# Mutational analysis of a minibinder against a Vigna RING-type E3 ubiquitin transferase

The target was a RING-type E3 ubiquitin transferase from Vigna, possibly a single domain of the full protein. Its site comprised a helix with both hydrophobic and charged side chains, together with nearby loops and the C-terminal tail.

Target sequence: MFIFDDDEVGDTETHEIRRELSEIKVCIIDKAMTTLPPVKCFREDQMKESQSDCCICLEEFKNGDFIQPFGVCIHEFHSLCINYWVHSGNISCPLCRKKMPILL

The starting design was a 73-residue minibinder with two helices.

Starting sequence: NKYLSKEDQKLIFMIFFAIEQFEYYLKKYKEVKKKLKEDKNDEENKKIAKELKKQIYFAYRMAKRLARRILNQ

Co-folded model of the target and the binder:
């Protein structure tokens, strides 16, 4: 076992710590995302709901967009937008704040 | 299956917050270490680096302790 000096202990050990924390974060996110309904592809000819845009990015849904239903509520978002929202540590709907169930 | 309680939801938020604190303190620590390469005898920055290092490990241990309560129980 090598003894690190002040700088090496900080740099090497913090890199390993960052990796471990990233794994924890990914594990939590993966569990949360498994509770959501399947992603759907937006089609204009199938629209019948009042929600026609993503409230996260404020852009309208366009044909071919991947739409993620939140599941515990009626709200939907661009798949990438809700993915970013959850990756930021938010497990509640951006609009109504209902929380996702996480299956353990 | 088991649904996430309000306490568990708060715990997840605290884990992500602790991880963000780790990244913040690590960034500050690296900035101070860079200054110390330019002036190795800067005692103020030596003291700041030492305090930042304590905060880095505290944030890491907190995130790990909290995560253990939800992922490994």
């Amino acid at each position: 076992m090598f003894i690190f000096d002040d700088d090496e202990v900080g740099d090497t050990e913090t890199h390993e710590i960052r990796r471990e924390l990233s794994e924890i974060k990914v594990c939590i996110i993966d569990k949360a995302m498994t509770t959501l309904p399947p992603v759907k592809c937006f089609r204009e000819d199938q629209m019948k709901e009042s929600q026609s845009d993503c409230c996260i990015c404020l852009e309208e849904f366009k044909n071919g967009d991947f739409i993620q239903p939140f599941g515990v509520c009626i709200h939907e978002f661009h798949s990438l937008c809700i993915n970013y929202w959850v990756h930021s540590g938010n497990i509640s709907c951006p609009l109504c704040r209902k929380k996702m169930p996480i299956l353990l | 299956n088991k649904y996430l309680s309000k306490e568990d939801q708060k715990l997840i938020f605290m884990i992500f917050f602790a991880i963000e604190q780790f990244e913040y303190y690590l960034k500050k620590y690296k900035e101070v270490k860079k200054k110390l390469k330019e002036d190795k005898n800067d005692e103020e920055n030596k003291k700041i680096a030492k305090e930042l290092k304590k905060q880095i490990y505290f944030a890491y241990r907190m995130a790990k302790r909290l995560a253990r309560r939800i992922l490994n129980q």

All structures and binding outcomes described here were predicted by computer, and none was measured. Each variant was built on and compared with the baseline, the best design up to that point. Mutations always refer to the binder, and each chain has its own numbering.

## K2R/K33M/K64R

Binder K2 grazed target L103, K33 grazed target D7, and K64 in the second helix rested against target E20. The variant was predicted to boost binding and became the baseline. R2 brushed target I102, L103 and L104, M33 packed against target E8, and R64 lightly touched target E20 and I24. Binder L4 also gained contact with target L104. A closer fit along the target's tail may have helped, although no mutation was isolated.

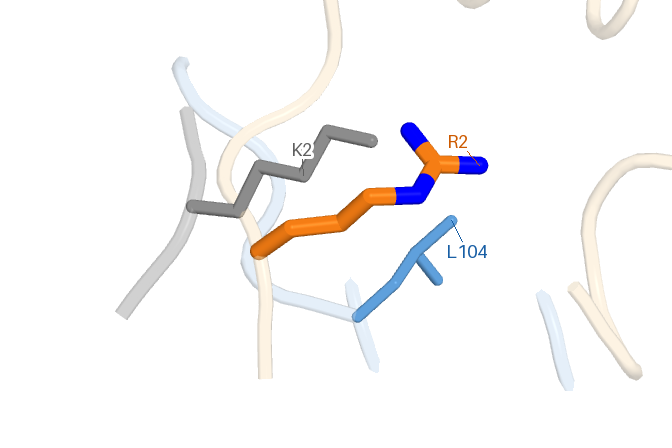
K2R is shown near target L104, with the old side chain in gray, the new one in orange and target residues in blue. The close-ups each come from a single predicted structure, whose polar contacts are dashed; the text follows the consensus of the predictions, so the two can differ.

## I19E/K53L/L71F

Binder I19 lay against target L21 and K25. K53 contacted target V9 and hydrogen-bonded to the backbone of D7, while L71 covered target C27, I28 and K31. Predicted binding was reduced. E19 formed a salt bridge with target K25, L53 kept its neighbours but lost the hydrogen bond, and F71 additionally reached target L104. Placing a carboxylate against the hydrophobic target L21 may have cost more than the salt bridge returned.

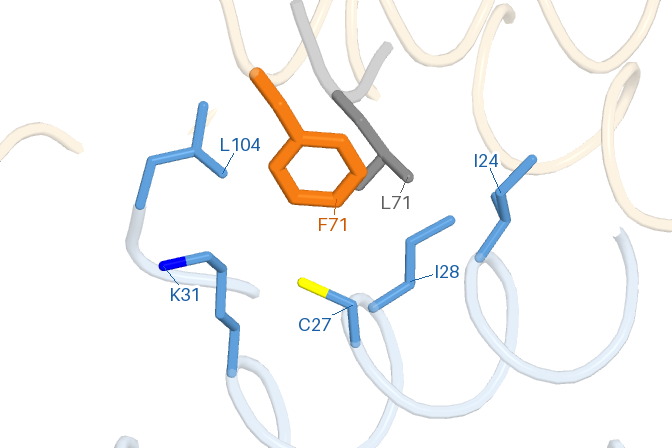
L71F is shown with target I24, C27, I28, K31 and L104.

## I19V/Y29F/A67K

Besides I19, this variant altered Y29, which packed against target V9 and hydrogen-bonded to its backbone, and A67, which faced target I24. The combination was predicted to be severely damaging, and no reliable complex was obtained. A long, charged lysine plausibly fitted poorly against target I24, but the smaller valine or the missing tyrosine hydroxyl could also have contributed.

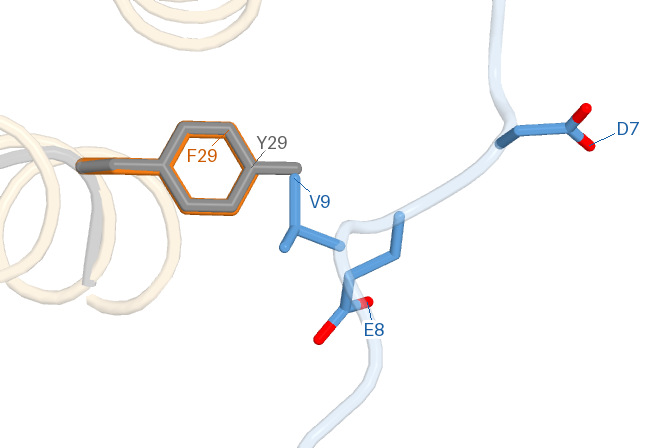
Y29F is overlaid on the baseline's pose beside target D7, E8 and V9.

## Q9L/I12V/L71F

In the first helix, binder Q9 contacted target I91 and K99, and I12 contacted target I28 and I91. L71 again lay over target C27, I28 and K31. This variant was expected to be a much stronger binder and replaced the baseline. L9 packed against target I102, V12 against I28 and I102, and F71 against C27, I28 and L104, while binder I19 lost contact with target K25. Together, the new side chains probably joined the hydrophobic surfaces of the target's helix and tail more effectively. Since L71F appeared here too, it was an unlikely sole cause of the decline with I19E/K53L/L71F.

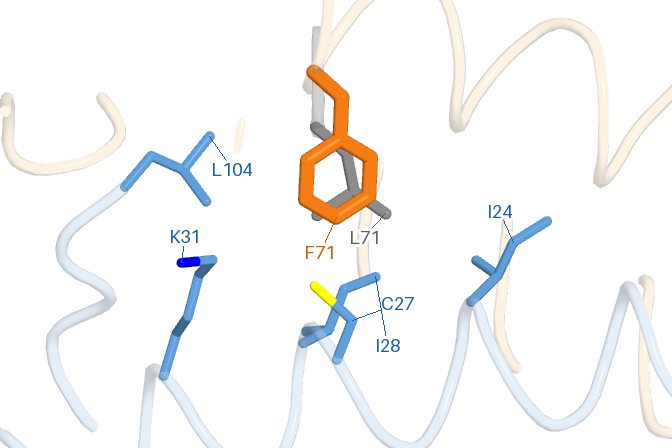
L71F is shown among target I24, C27, I28, K31 and L104.

## N1I/I15Y/A63D

Binder N1 touched target L103 and L104, I15 packed against target I28, and A63 only just reached target L21. These mutations were predicted to diminish binding greatly, and the binder could not be placed with confidence. A bulky tyrosine may have crowded target I28, and an aspartate beside target L21 may have been costly to strip of water.

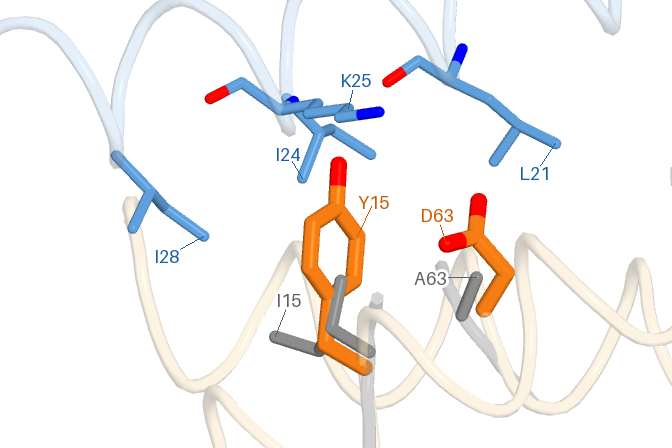
I15Y and A63D are overlaid on the baseline's pose near target L21, I24, K25 and I28.

## K53A

Binder K53 rested against target D7 and V9. Predicted binding was essentially unchanged, and the baseline was kept. A53 touched only target D7, and binder M33 lost contact with target E8. The lysine's length and charge therefore seemed to contribute little at this acidic loop.

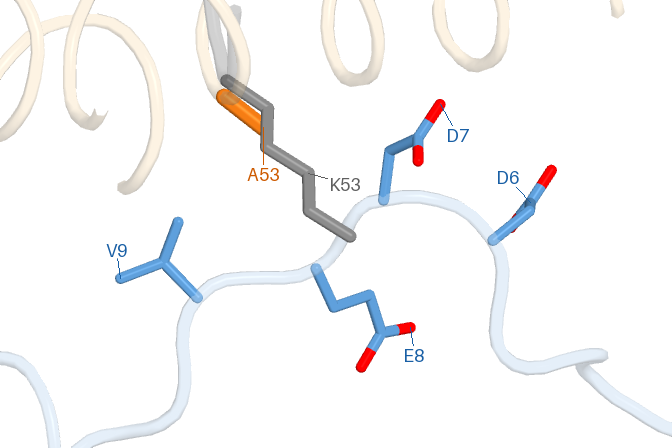
K53A is shown beside target D6, D7, E8 and V9.

## Y57N

Binder Y57 packed against target V9 and E13 and hydrogen-bonded to the latter. The mutation was predicted to be tolerated, but it was not carried forward. N57 instead contacted target F4 and hydrogen-bonded to its backbone, while binder K53 and I56 also met F4. The target's N-terminal segment apparently rearranged in the model, which may have offset the loss of the ring.

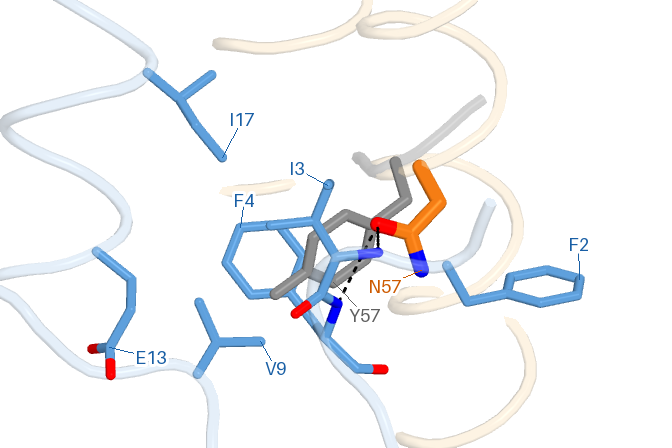
Y57N is shown with target residues including F4, V9, E13 and I17.

## F16E/F22E/K37V

Binder F16 sat among target K25, I28, I29 and G89, and F22 lay across target I17, R18 and L21. K37 had no consistent partner. The variant was expected to be a far weaker binder, and no dependable pose emerged. Exchanging both rings for carboxylates probably removed central hydrophobic packing, which the nearby positive charges of target R18 and K25 could not make good.

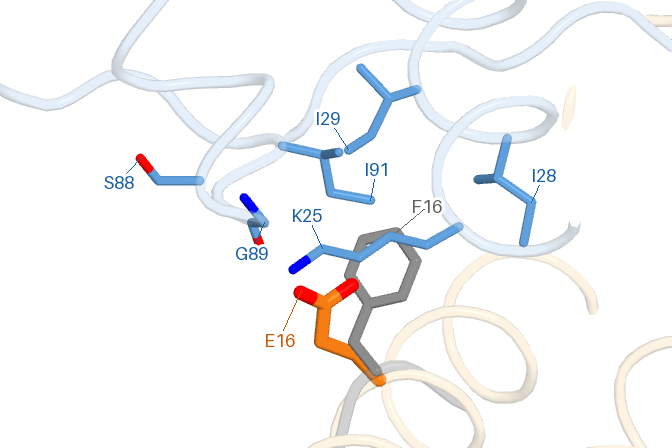
F16E is overlaid on the baseline's pose near target K25, I28, I29, S88, G89 and I91.

## K37R/Y60H/F71Q

Binder K37 made no stable contact. Y60 covered target I17, E20 and L21 and hydrogen-bonded to E20, while F71 packed against target C27, I28 and L104. Predicted binding was sharply reduced. R37 formed a salt bridge with target E8, and H60 retained target I17 and the hydrogen bond. Q71 had no steady contact, although binder I70 now reached target L104. Lost hydrophobic coverage, particularly at position 71, was a likely cause.

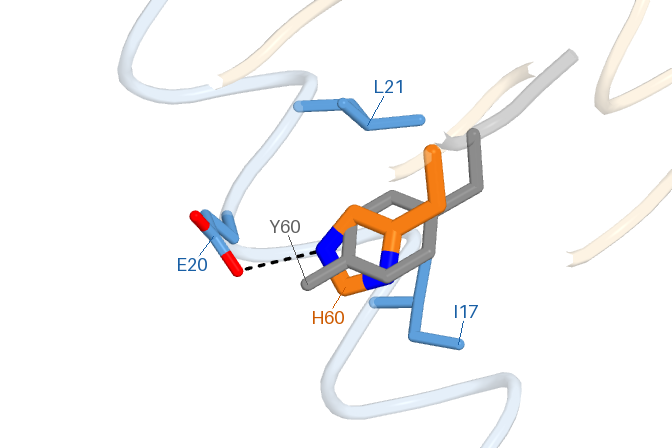
Y60H is shown against target I17, E20 and L21.

## N1P/I19L/M33S

Binder N1 contacted target L103 and L104, I19 contacted target L21, and M33 contacted target F4 and E8. The set was predicted to be harmful. P1 kept only target L103 and S33 lost its partners, whereas L19 added target K25 and binder F71 added target K31. The losses at the edges may have outweighed these gains, or leucine may have fitted less well than isoleucine.

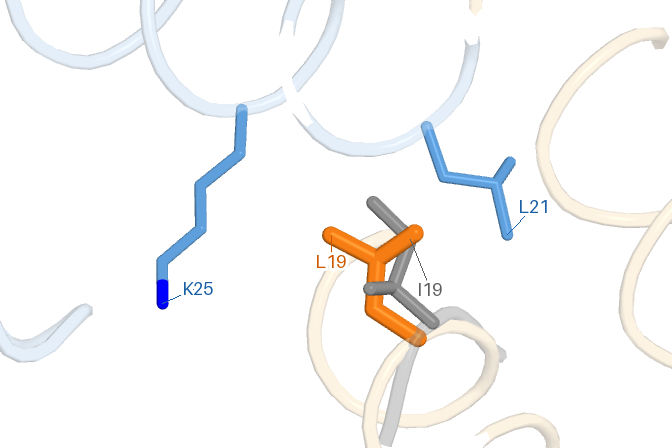
I19L is shown next to target L21 and K25.

## F13E

Binder F13, in the first helix, had no persistent contact with the target. Its replacement was predicted to be advantageous, and the variant became the baseline. Binder E13 packed against target I91 and K99 and formed a salt bridge with K99. Binder L9 and V12 both gained contact with target I91, while N1 lost target L104. The benefit belonged to this mutation alone, and it probably arose from adding a complementary charge without sacrificing an engaged hydrophobic side chain.

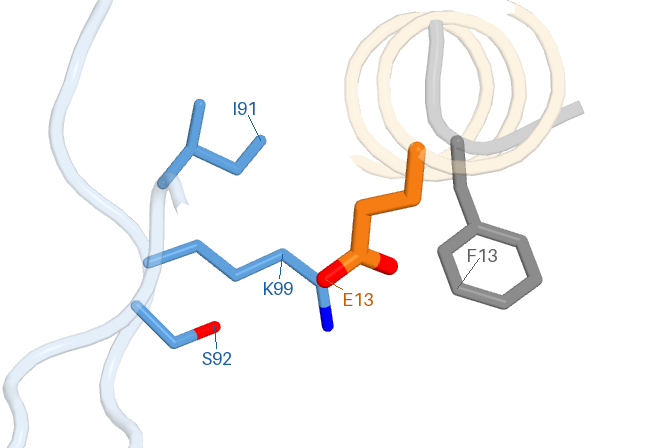
F13E is shown with target I91, S92 and K99.

## K46R

Binder K46, in the second helix, did not steadily touch the target. The exchange was predicted to be harmless, and the baseline stood. R46 likewise found no partner, as might be expected of a charge-conserving mutation away from the interface.

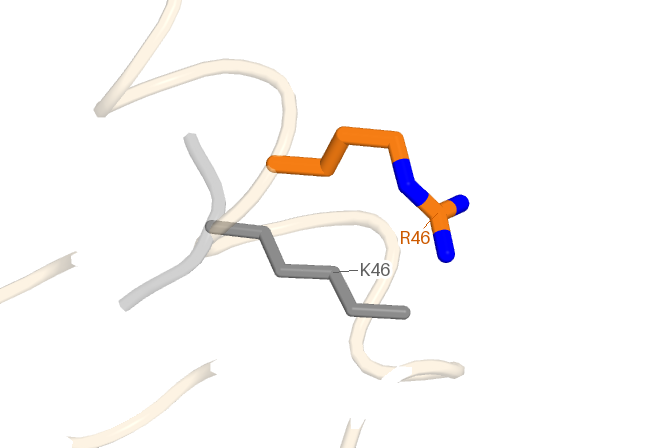
K46R is shown with no target residue near enough to be drawn.

## L9N/K30Y/K50E

Binder L9 packed against target I91, K99 and I102. K30 lay near the like charge of target R18, and K50 had no regular contact. The variant was predicted to diminish binding substantially. N9 merely brushed target I102, Y30 grazed target V9 and T14, and E50 remained unengaged. Binder E13 lost its packing with target I91, and Y29 lost its hold on target V9, although binder F16, L26 and F71 gained contacts. Losing the leucine from a hydrophobic patch probably mattered more than relieving the charge repulsion.

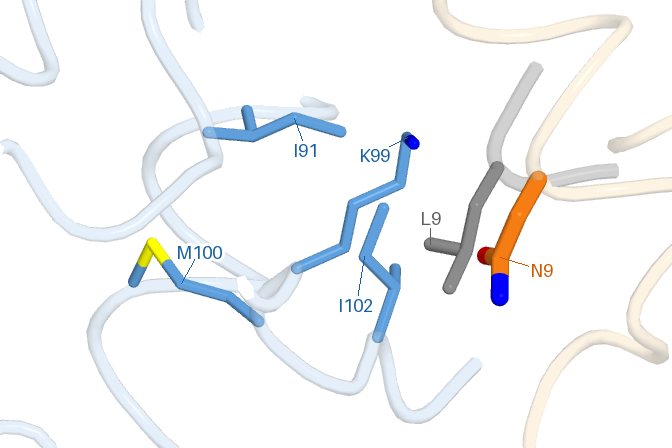
L9N is shown among target I91, K99, M100 and I102.

## K50R

Here binder K50, which lacked a steady partner, was mutated alone. Predicted binding stayed about level, and the mutation was not retained. R50 also made no lasting contact. Binder M33, L36 and K46 picked up target F4, suggesting again that contacts with this segment could shift with little consequence.

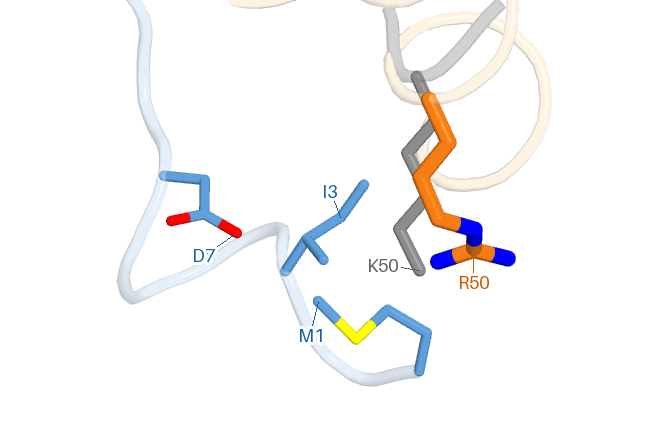
K50R is shown with target M1, I3 and D7.

## E23R/Y60M/A67S

Binder E23 formed a salt bridge with target R18, Y60 spanned target I17, E20 and L21, and A67 faced target I24. Together the mutations were predicted to be tolerated, leaving the baseline in place. R23 lay near the like charge of target K25, M60 touched only target I17, and the small S67 still packed against target I24. A new salt bridge between binder E20 and target K25 may have compensated for the losses.

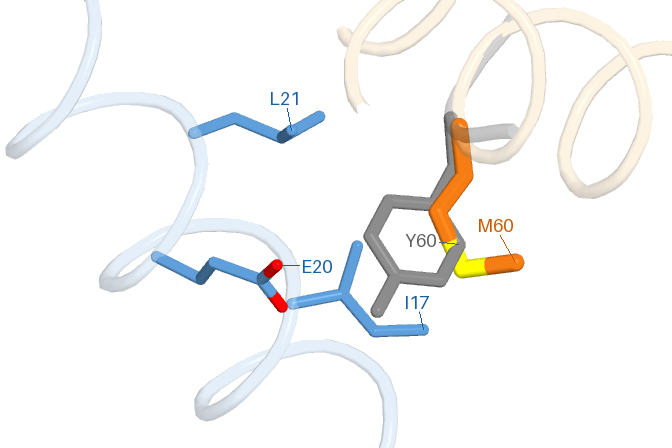
Y60M is shown beside target I17, E20 and L21.

## N1S/Y60K/R64K

Binder N1 touched target L103, Y60 made its packing contacts and hydrogen bond to target E20, and R64 grazed that same glutamate. Predicted binding was effectively unchanged, so the baseline remained. S1 kept target L103, K60 packed only against target I17, and K64 formed a salt bridge with target E20. That pairing may have stood in for the tyrosine's hydrogen bond.

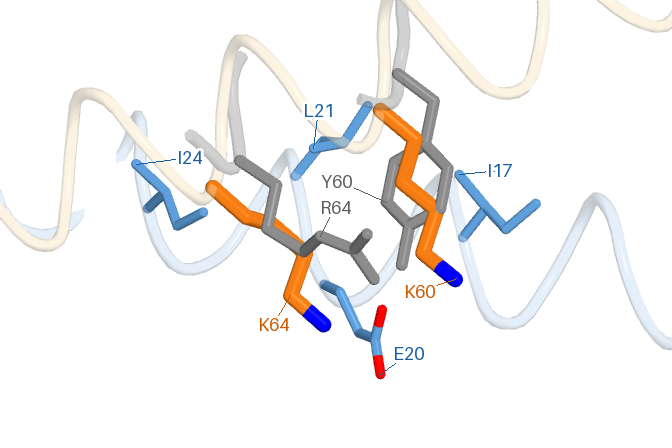
Y60K and R64K are shown with target I17, E20, L21 and I24.

## The final design

The best design carried K2R/Q9L/I12V/F13E/K33M/K64R/L71F. It was expected to be a much stronger binder than the starting design, and its interface was modelled with confidence.

Final sequence: NRYLSKEDLKLVEMIFFAIEQFEYYLKKYKEVMKKLKEDKNDEENKKIAKELKKQIYFAYRMARRLARRIFNQ

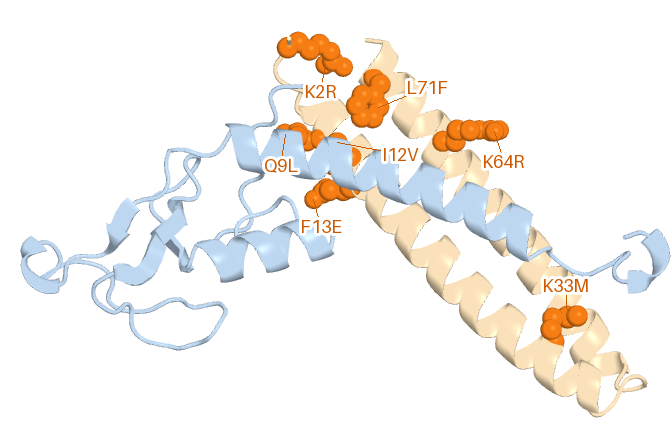
The final complex is shown with the target in pale blue, the binder in pale orange and the side chains that differ from the start as orange spheres.

## What the target wants from a binder

The predictions favored continuous hydrophobic coverage of the target's helix and tail. Binder L9 and V12 together covered target I28, I91 and I102, while F71 linked target C27 and I28 to L104. Aromatic rings at binder positions 16 and 22, with isoleucine at 19, covered the helix from target I17 to I29. Binder R2 and L4 secured the tail through backbone hydrogen bonds to target L104 and I102. A small residue suited binder position 67, opposite target I24. Most of these preferences were inferred from combined mutations.

The clearest single gain came from glutamate at binder position 13, facing target K99. Binder positions 46, 50, 53 and 57 accepted the single replacements tried, and position 60 accepted methionine or lysine alongside other mutations.

The predictions argued against polar or charged replacements at binder positions 9, 16, 19, 22 and 71, and more tentatively against added bulk or charge at 15, 63 and 67. New salt bridges were favored where they supplemented the hydrophobic packing, and did not rescue variants that gave it up.